Reading the interface between a minibinder and a DUF1798 protein

Target, a DUF1798 domain-containing protein from Planococcaceae: MIEKMTEELLNECKESWQRFLNMRETNTSPDFFKEVKPYADAYHAKLAIWQAEVEKWIDLHKPKHVHKIQIKNAVDAMDQFIVQSFFQQTSRKRLYQSIQSVTYTLETLQRTLKKDDTDA

Starting design, an 84-residue minibinder with four helices: DKVVEEAVQMVLQFALLPDGGRKRQFARKIVRFFRKMSARQLRALIRKTKKTLKDHSGQYNRAEKRSIRKGIRFAKRALAEAQS

Predicted structure:
């Protein structure tokens, strides 16, 4: 469950960047209540579930390279950049750096989950 | 007015951001943006944001509503500065 959810969040990192580029390329403003808020609400809920499951997993397995603070920081960043990706006024540099930081955390977790999964 | 519409969207976006350093940084961006607006634009911003909060209150939780009200306070401060 965590492994599938982590893969979906990695895909959203890619989607957030592409959405931002598309908004800027087409000079597009989103419909806030039809597009932005429902999308953001869905991902905020998904991230909350994912965070709880990952933190529980960390408590049980005590992995060397994945810590709760990294997960908390990734959730905080992702909650923000998903929303910000809809708006062409968002800083390109700051958005890219935020997405890359979360991607790194998710990939580290993904590698750690696959390592444990091979023994099950 | 394109500037007023952009300002309203910044307040709505602000409401969706979780508490933390990034939200505080965005608040500073909002304040800088509002300081460039005319008194007429700021009055329109306040009016439109209040209407949005009223019309869509059922779509926002308590924390989000507080953030929108904070955005209105930023606009009121900028308006007071523009009139002094």
């Amino acid at each position: 469950m965590i492994e599938k959810m982590t893969e979906e969040l990695l895909n959203e990192c890619k989607e957030s960047w592409q959405r931002f580029l598309n908004m800027r390329e087409t000079n597009t403003s989103p419909d806030f209540f039809k597009e932005v808020k429902p999308y953001a609400d869905a991902y905020h809920a998904k991230l909350a579930i994912w965070q709880a499951e990952v933190e529980k997993w960390i408590d049980l397995h005590k992995p060397k390279h994945v810590h709760k603070i990294q997960i908390k920081n990734a959730v905080d960043a992702m909650d923000q950049f998903i929303v910000q990706s809809f708006f062409q006024q968002t800083s390109r540099k700051r958005l890219y750096q935020s997405i890359q930081s979360v991607t790194y955390t998710l990939e580290t977790l993904q590698r750690t989950l696959k390592k444990d999964d091979t023994d099950a | 007015d394109k500037v007023v519409e952009e300002a309203v969207q910044m307040v709505l976006q602000f409401a969706l951001l979780p508490d933390g350093g990034r939200k505080r940084q965005f608040a500073r961006k909002i304040v800088r943006f509002f300081r460039k607006m005319s008194a007429r634009q700021l009055r329109a911003l306040i009016r439109k944001t209040k209407k949005t909060l009223k019309d869509h209150s059922g779509q926002y939780n308590r924390a989000e509503k507080r953030s929108i009200r904070k955005g209105i306070r930023f606009a009121k401060r900028a308006l007071a500065e523009a009139q002094s």

The target site has a hydrophobic patch formed by Phe32, Phe33, Val83 and Phe87, with Lys37 alongside, and a polar stretch that includes Asp79, Gln80 and Gln89. Every structure and outcome here is a computed prediction, and no binding has been measured. Each round mutates the parent, meaning the best binder design so far, and is judged against it.

1. Q: Is the variant with proline 18 to lysine and arginine 22 to tyrosine worth pursuing for binding? A: Not for binding, which is predicted to stay about the same. In the loop after helix 1, Lys18 forms a salt bridge with target Asp79 but gives up the proline's contact with target Gln80. On helix 2, Tyr22 trades target Ala77 and Gln80 for Gln84 and Arg94, while binder Gln13 loses target Val83. Gains and losses may cancel, and the parent stays.

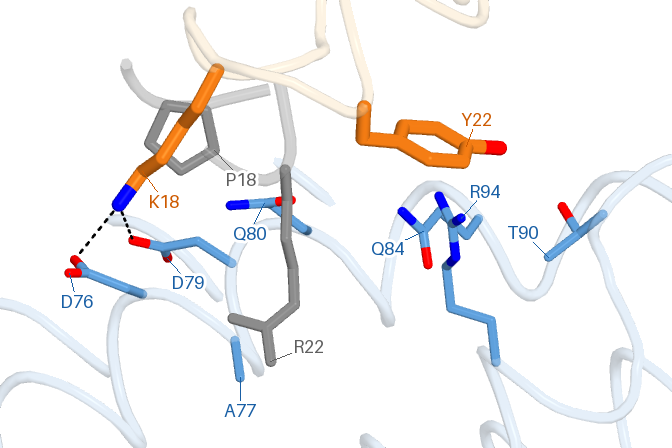
Proline 18 to lysine and arginine 22 to tyrosine near target Asp79, Gln80, Gln84 and Arg94, with old side chains gray, new ones orange and target residues blue. The close-ups each come from a single predicted structure, whose polar contacts are dashed; the text counts only contacts that most of the models share.

2. Q: Might glutamine 13 to tyrosine with histidine 56 to leucine be expected to bind more poorly? A: Yes, poorer binding is expected. In the parent, Gln13 on helix 1 lies against target Val83 and Phe87, and His56 on helix 3 meets target Phe33. The variant cannot be placed reliably on the target, so its contacts offer no explanation and neither mutation can be singled out.

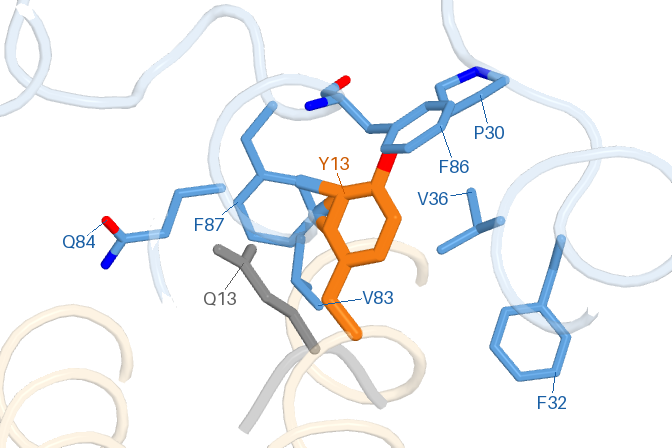
Glutamine 13 to tyrosine, with target Phe32, Val83 and Phe87.

3. Q: What is your best estimate: does glutamine 59 to glutamate strengthen, weaken or preserve binding? A: It preserves binding, by this prediction. This helix 3 residue hydrogen bonds to target Lys37 through its backbone, which may be why a new side chain is tolerated. Glu59 adds contact with target Phe33, while binder Glu6 loses its hydrogen bond to target Gln89 and binder Gln13 leaves target Val83. The mutation is not kept.

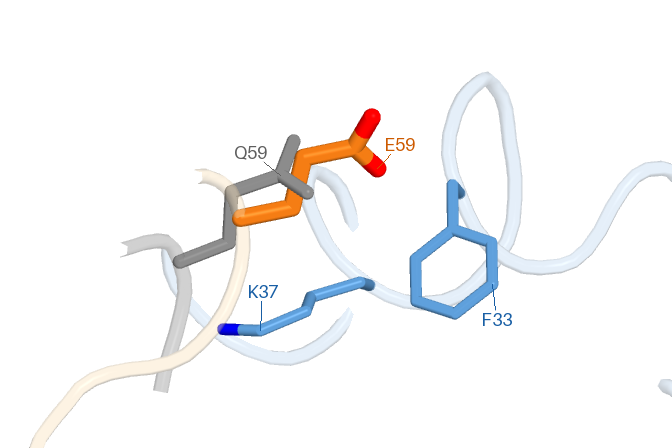
Glutamine 59 to glutamate, with target Phe33 and Lys37.

4. Q: Is binding preserved, improved or reduced following lysine 29 to glycine? A: Preserved, as modelled. Lys29 on helix 2 donates a hydrogen bond to the backbone of target Gln89, whereas glycine makes no lasting contact. Binder Glu6 also loses its bond to that residue. These links appear dispensable, perhaps because water readily replaces them. The parent is unchanged.

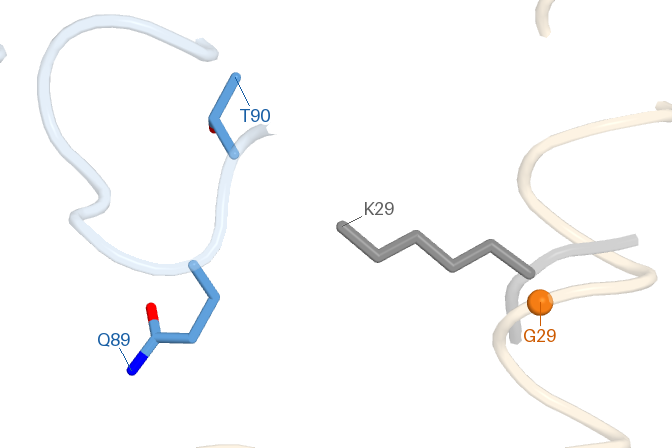
Lysine 29 to glycine, with target Gln89 and Thr90.

5. Q: What would you expect leucine 16 to alanine to do to binding, if anything? A: It is predicted to weaken it greatly. Leu16 on helix 1 nestles among target Phe32, Lys37 and Val83, and with alanine the binder finds no dependable position. A lone methyl group probably cannot fill that space, which suggests that Leu16 is a hydrophobic anchor.

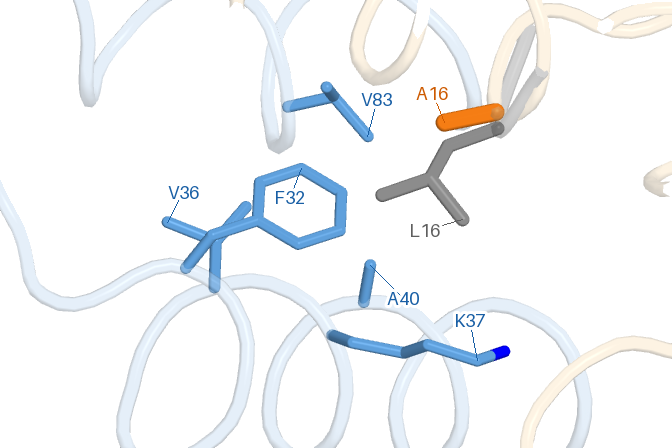
Leucine 16 to alanine, laid onto the parent's pose, with target Phe32, Lys37 and Val83.

6. Q: Would glutamine 25 to methionine count as an affinity-maturing change? A: No, predicted affinity stays flat. Gln25 on helix 2 has no consistent target partner in this parent, and Met25 only grazes target Arg94. So glancing a contact probably buries too little surface to matter, and glutamine stays.

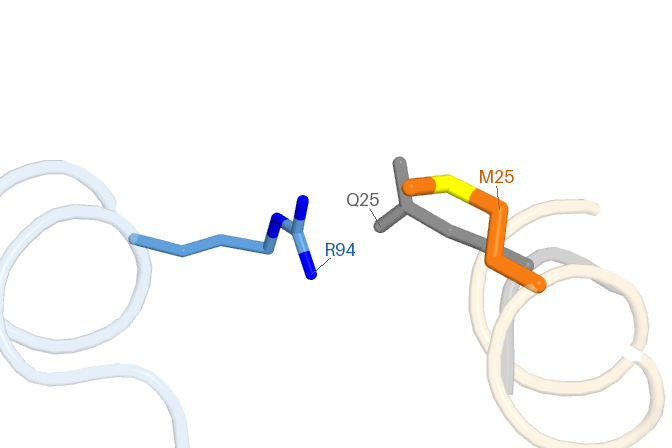
Glutamine 25 to methionine, with target Arg94.

7. Q: Is the variant with glutamine 9 to methionine and arginine 22 to tyrosine worth pursuing? A: Yes, it is predicted to bind better, and it becomes the parent. On helix 1, Gln9 touches only target Phe87, while the flexible, nonpolar Met9 reaches target Phe32 too. Tyr22 keeps target Gln80 and exchanges Ala77 for Gln84. The new packing seems to outweigh the loss of binder Glu6's hydrogen bond and of the contacts from binder Gln13 and Leu17 to target Val83 and Gln80, respectively. Neither mutation is tested alone, so the credit belongs to the pair.

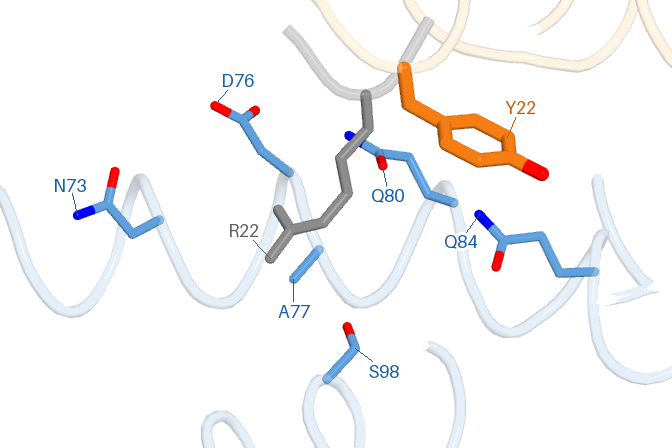
Arginine 22 to tyrosine, with target Ala77, Gln80 and Gln84.

8. Q: Might the tyrosine 60 to leucine variant be expected to bind more poorly? A: No, it is expected to bind far better, and it becomes the parent. From the loop after helix 3, both side chains rest against target Phe33 and Lys37, and binder Gln59 now reaches that phenylalanine as well. The contacts alone hardly explain so large a gain. Possibly the smaller leucine fits more snugly against the aromatic ring and the lysine's hydrocarbon stem.

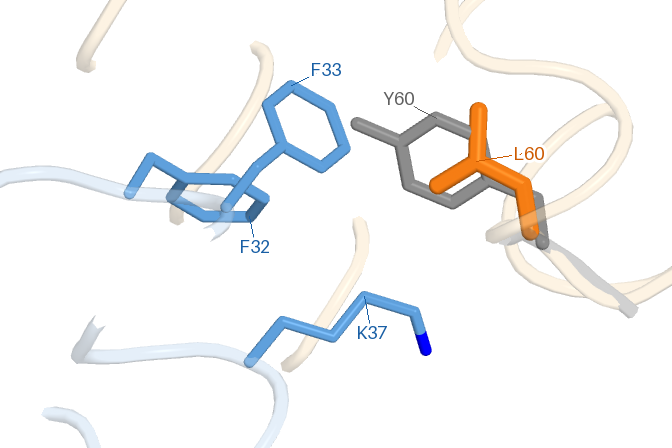
Tyrosine 60 to leucine, with target Phe32, Phe33 and Lys37.

9. Q: By your best estimate, does leucine 16 to glutamine with histidine 56 to leucine strengthen, weaken or preserve binding? A: It weakens binding, by this prediction. Gln16 keeps the leucine's partners, adds target Ala40 and hydrogen bonds to target Asp41, while Leu56 still meets target Phe33. However, binder Gln59 loses target Phe33 and binder Leu60 loses target Lys37. Burying a polar amide may cost more than its bond repays, though Leu56, also present in round 2, could be responsible.

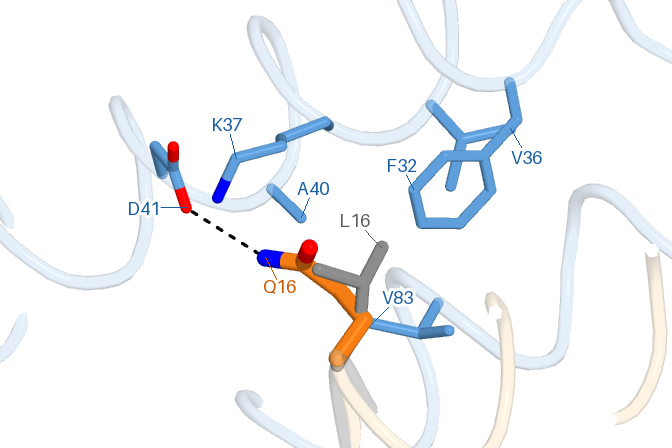
Leucine 16 to glutamine, with target Phe32, Lys37, Ala40, Asp41 and Val83.

10. Q: Is binding preserved, improved or reduced following phenylalanine 14 to tyrosine and arginine 77 to lysine? A: Preserved, as computed. Neither position, on helix 1 and helix 4 respectively, holds a contact with the target before or after. These conservative swaps presumably leave the interface undisturbed, and neither is carried forward.

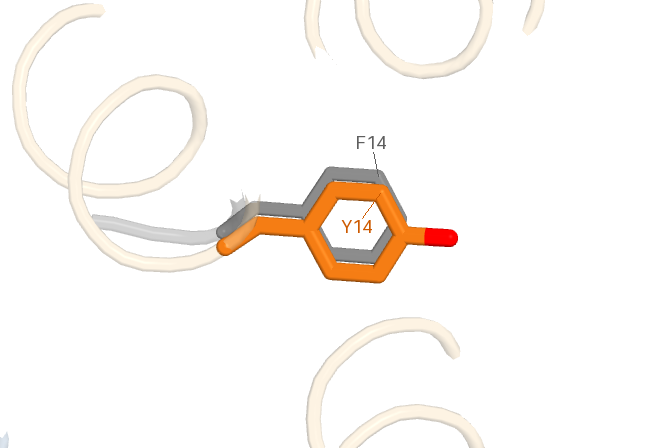
Phenylalanine 14 to tyrosine, with no target residue near enough to draw.

11. Q: What would you expect methionine 9 to valine and glutamine 13 to isoleucine to do to binding? A: They are predicted to weaken it sharply. Both positions still touch target Phe87, but Val9 no longer reaches target Phe32, and binder Leu17 loses the contact it has with target Val83 in the parent. Shorter reach may be the cause. Both new residues also branch close to the backbone, which could unsettle helix 1.

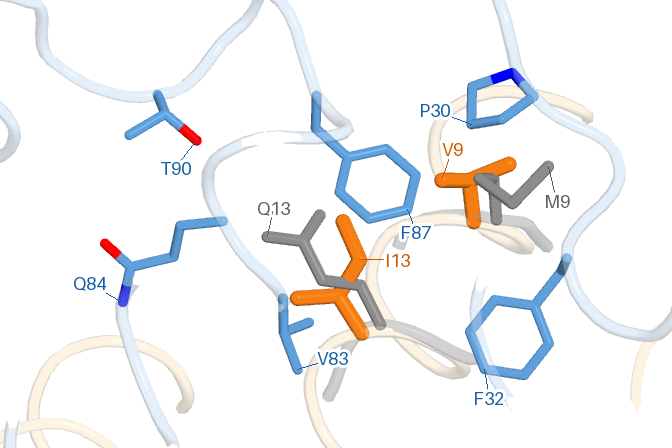
Methionine 9 to valine and glutamine 13 to isoleucine, with target Phe32, Val83 and Phe87.

12. Q: Would proline 18 to glutamate with tyrosine 22 to glutamine be considered affinity-maturing? A: No, it erodes predicted affinity. Glu18 abandons the proline's packing and brings a negative charge close to target Asp79. Tyr22 spans target Gln80, Gln84 and Arg94 in this parent, but Gln22 retains only the first, and binder Leu17 again loses target Val83. Repulsion and lost packing are both plausible causes.

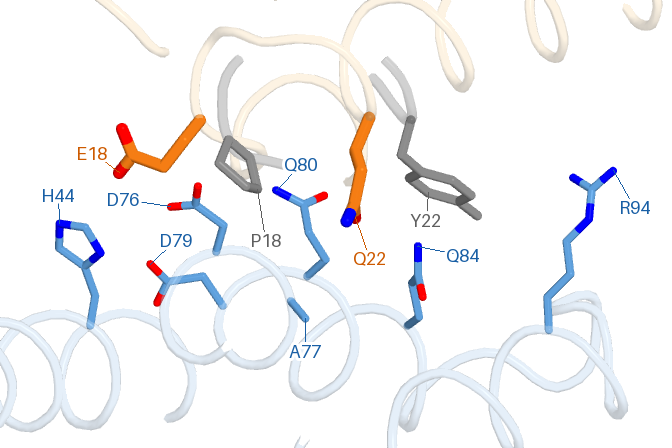
Proline 18 to glutamate and tyrosine 22 to glutamine, with target Asp79, Gln80, Gln84 and Arg94.

13. Q: Is the threonine 52 to phenylalanine variant worth pursuing? A: No, it is predicted to bind far worse. Thr52 on helix 3 touches target Phe33, and Phe52 adds target Phe32. Its neighbours rearrange: binder Met9 shifts from target Phe32 to Pro30, binder Leu12 loses target Phe33, and binder Gln59 loses its backbone bond to target Lys37. New packing by binder Leu16 and Glu64 does not compensate. The bulky ring probably crowds a patch that is already well filled.

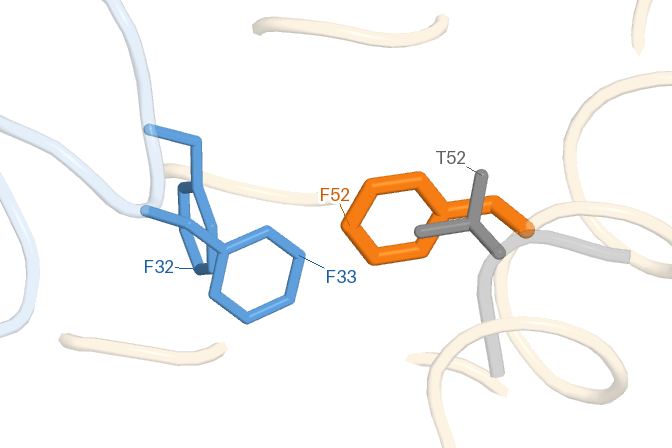
Threonine 52 to phenylalanine, with target Phe32 and Phe33.

14. Q: Might proline 18 to lysine with leucine 60 to aspartate be expected to bind more poorly? A: Yes, much poorer binding is expected. Lys18 replaces the proline's packing with a salt bridge to target Asp79, while Asp60 lets go of target Phe33 and Lys37. Binder Gln59 loses both of those too, and binder Leu17 leaves target Val83. Since Lys18 is tolerated in the round 1 pair, the likelier culprit is the short, charged aspartate facing a nonpolar surface.

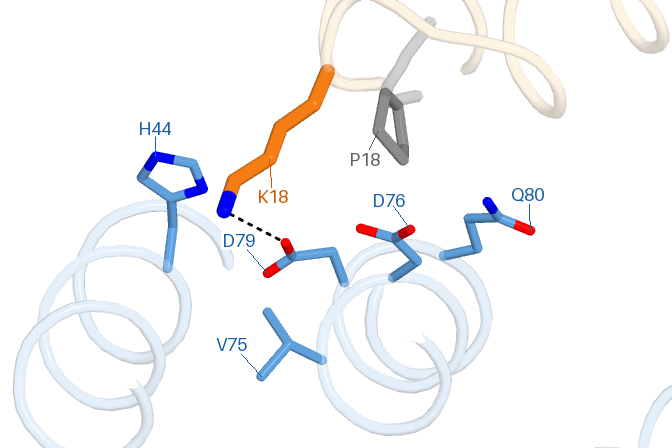
Proline 18 to lysine, with target Asp76, Asp79 and Gln80.

15. Q: What is your estimate for leucine 12 to glutamate with lysine 29 to leucine: stronger, weaker or similar binding? A: Weaker, by this prediction. Leu12 on helix 1 contacts target Phe32 and Phe33, but Glu12 keeps only the former, which binder Met9 now loses. Leu29 drops the lysine's faint contact with target Gln89. Position 29 tolerates glycine in round 4, so suspicion falls on the carboxylate beside the aromatic rings.

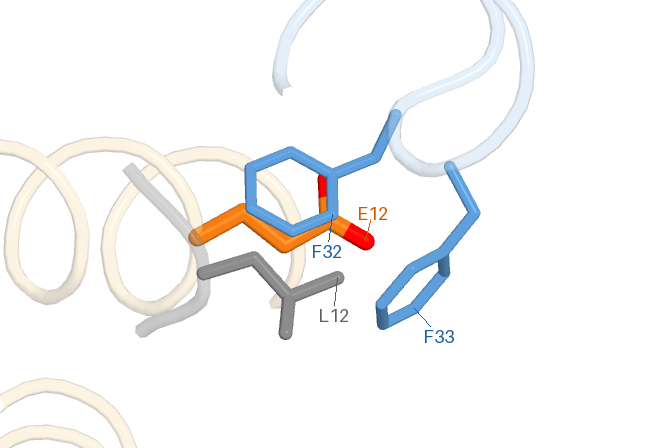
Leucine 12 to glutamate, with target Phe32 and Phe33.

16. Q: Is binding preserved, improved or reduced following glutamine 25 to tyrosine? A: Preserved, as modelled. In this parent Gln25 hydrogen bonds to target Arg94, and Tyr25 leans on that arginine instead. Together with round 6, this suggests a permissive position where polar and packing contacts serve about equally. The parent stays.

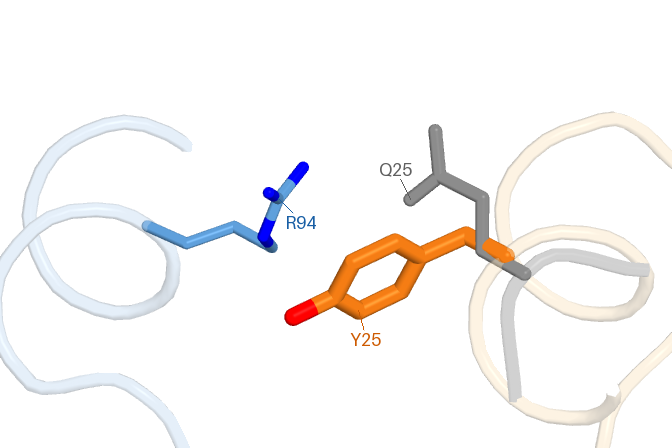
Glutamine 25 to tyrosine, with target Arg94.

17. Q: What would you expect leucine 60 to arginine to do to binding, if anything? A: It is predicted to weaken it greatly. Arg60 keeps target Phe33 but loses target Lys37, and binder Gln59 slips off the phenylalanine. A long, positive side chain probably sits poorly beside a lysine. With tyrosine also trailing leucine, both size and polarity appear to matter here.

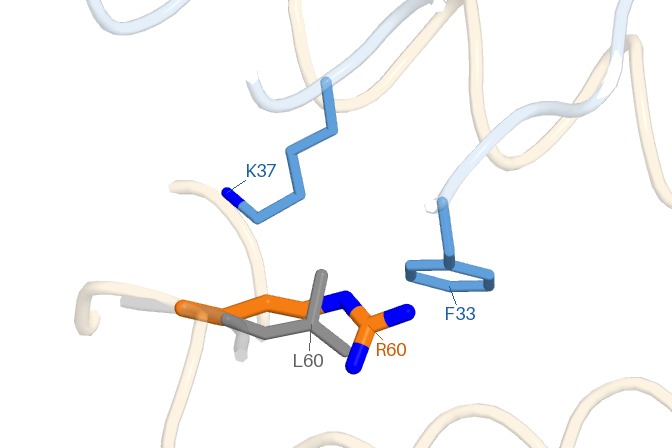
Leucine 60 to arginine, with target Phe33 and Lys37.

The best design comes from round 8 and carries glutamine 9 to methionine, arginine 22 to tyrosine and tyrosine 60 to leucine. It is predicted to bind far better than the starting design, with a confidently modelled interface.

Final sequence: DKVVEEAVMMVLQFALLPDGGYKRQFARKIVRFFRKMSARQLRALIRKTKKTLKDHSGQLNRAEKRSIRKGIRFAKRALAEAQS

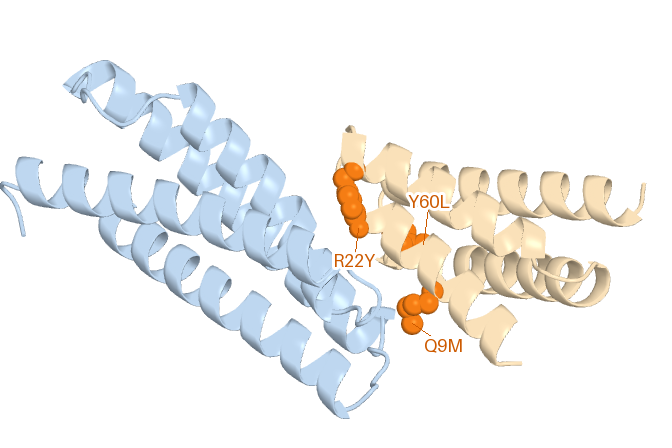
The whole final complex, with the target pale blue, the binder pale orange and side chains that differ from the start as orange spheres.

For this target, the predictions favor well-fitted nonpolar side chains on the hydrophobic patch. The clearest cases are binder Leu16, against target Phe32, Lys37 and Val83, and binder Leu60, against target Phe33 and Lys37. Paired mutations suggest, less firmly, that the binder needs leucine at 12, the reach of methionine at 9 and a tyrosine at 22 lying across target Gln80, Gln84 and Arg94. Binder positions 25 and 29 look tolerant, as does the side chain at 59.

The predictions argue against shrinking binder position 16, putting a bulky ring at 52 or placing charge at 60, and more tentatively against acidic residues at 12 and 18. No variant that adds a salt bridge or hydrogen bond improves predicted binding, so they favor covering the target's phenylalanines closely without crowding them.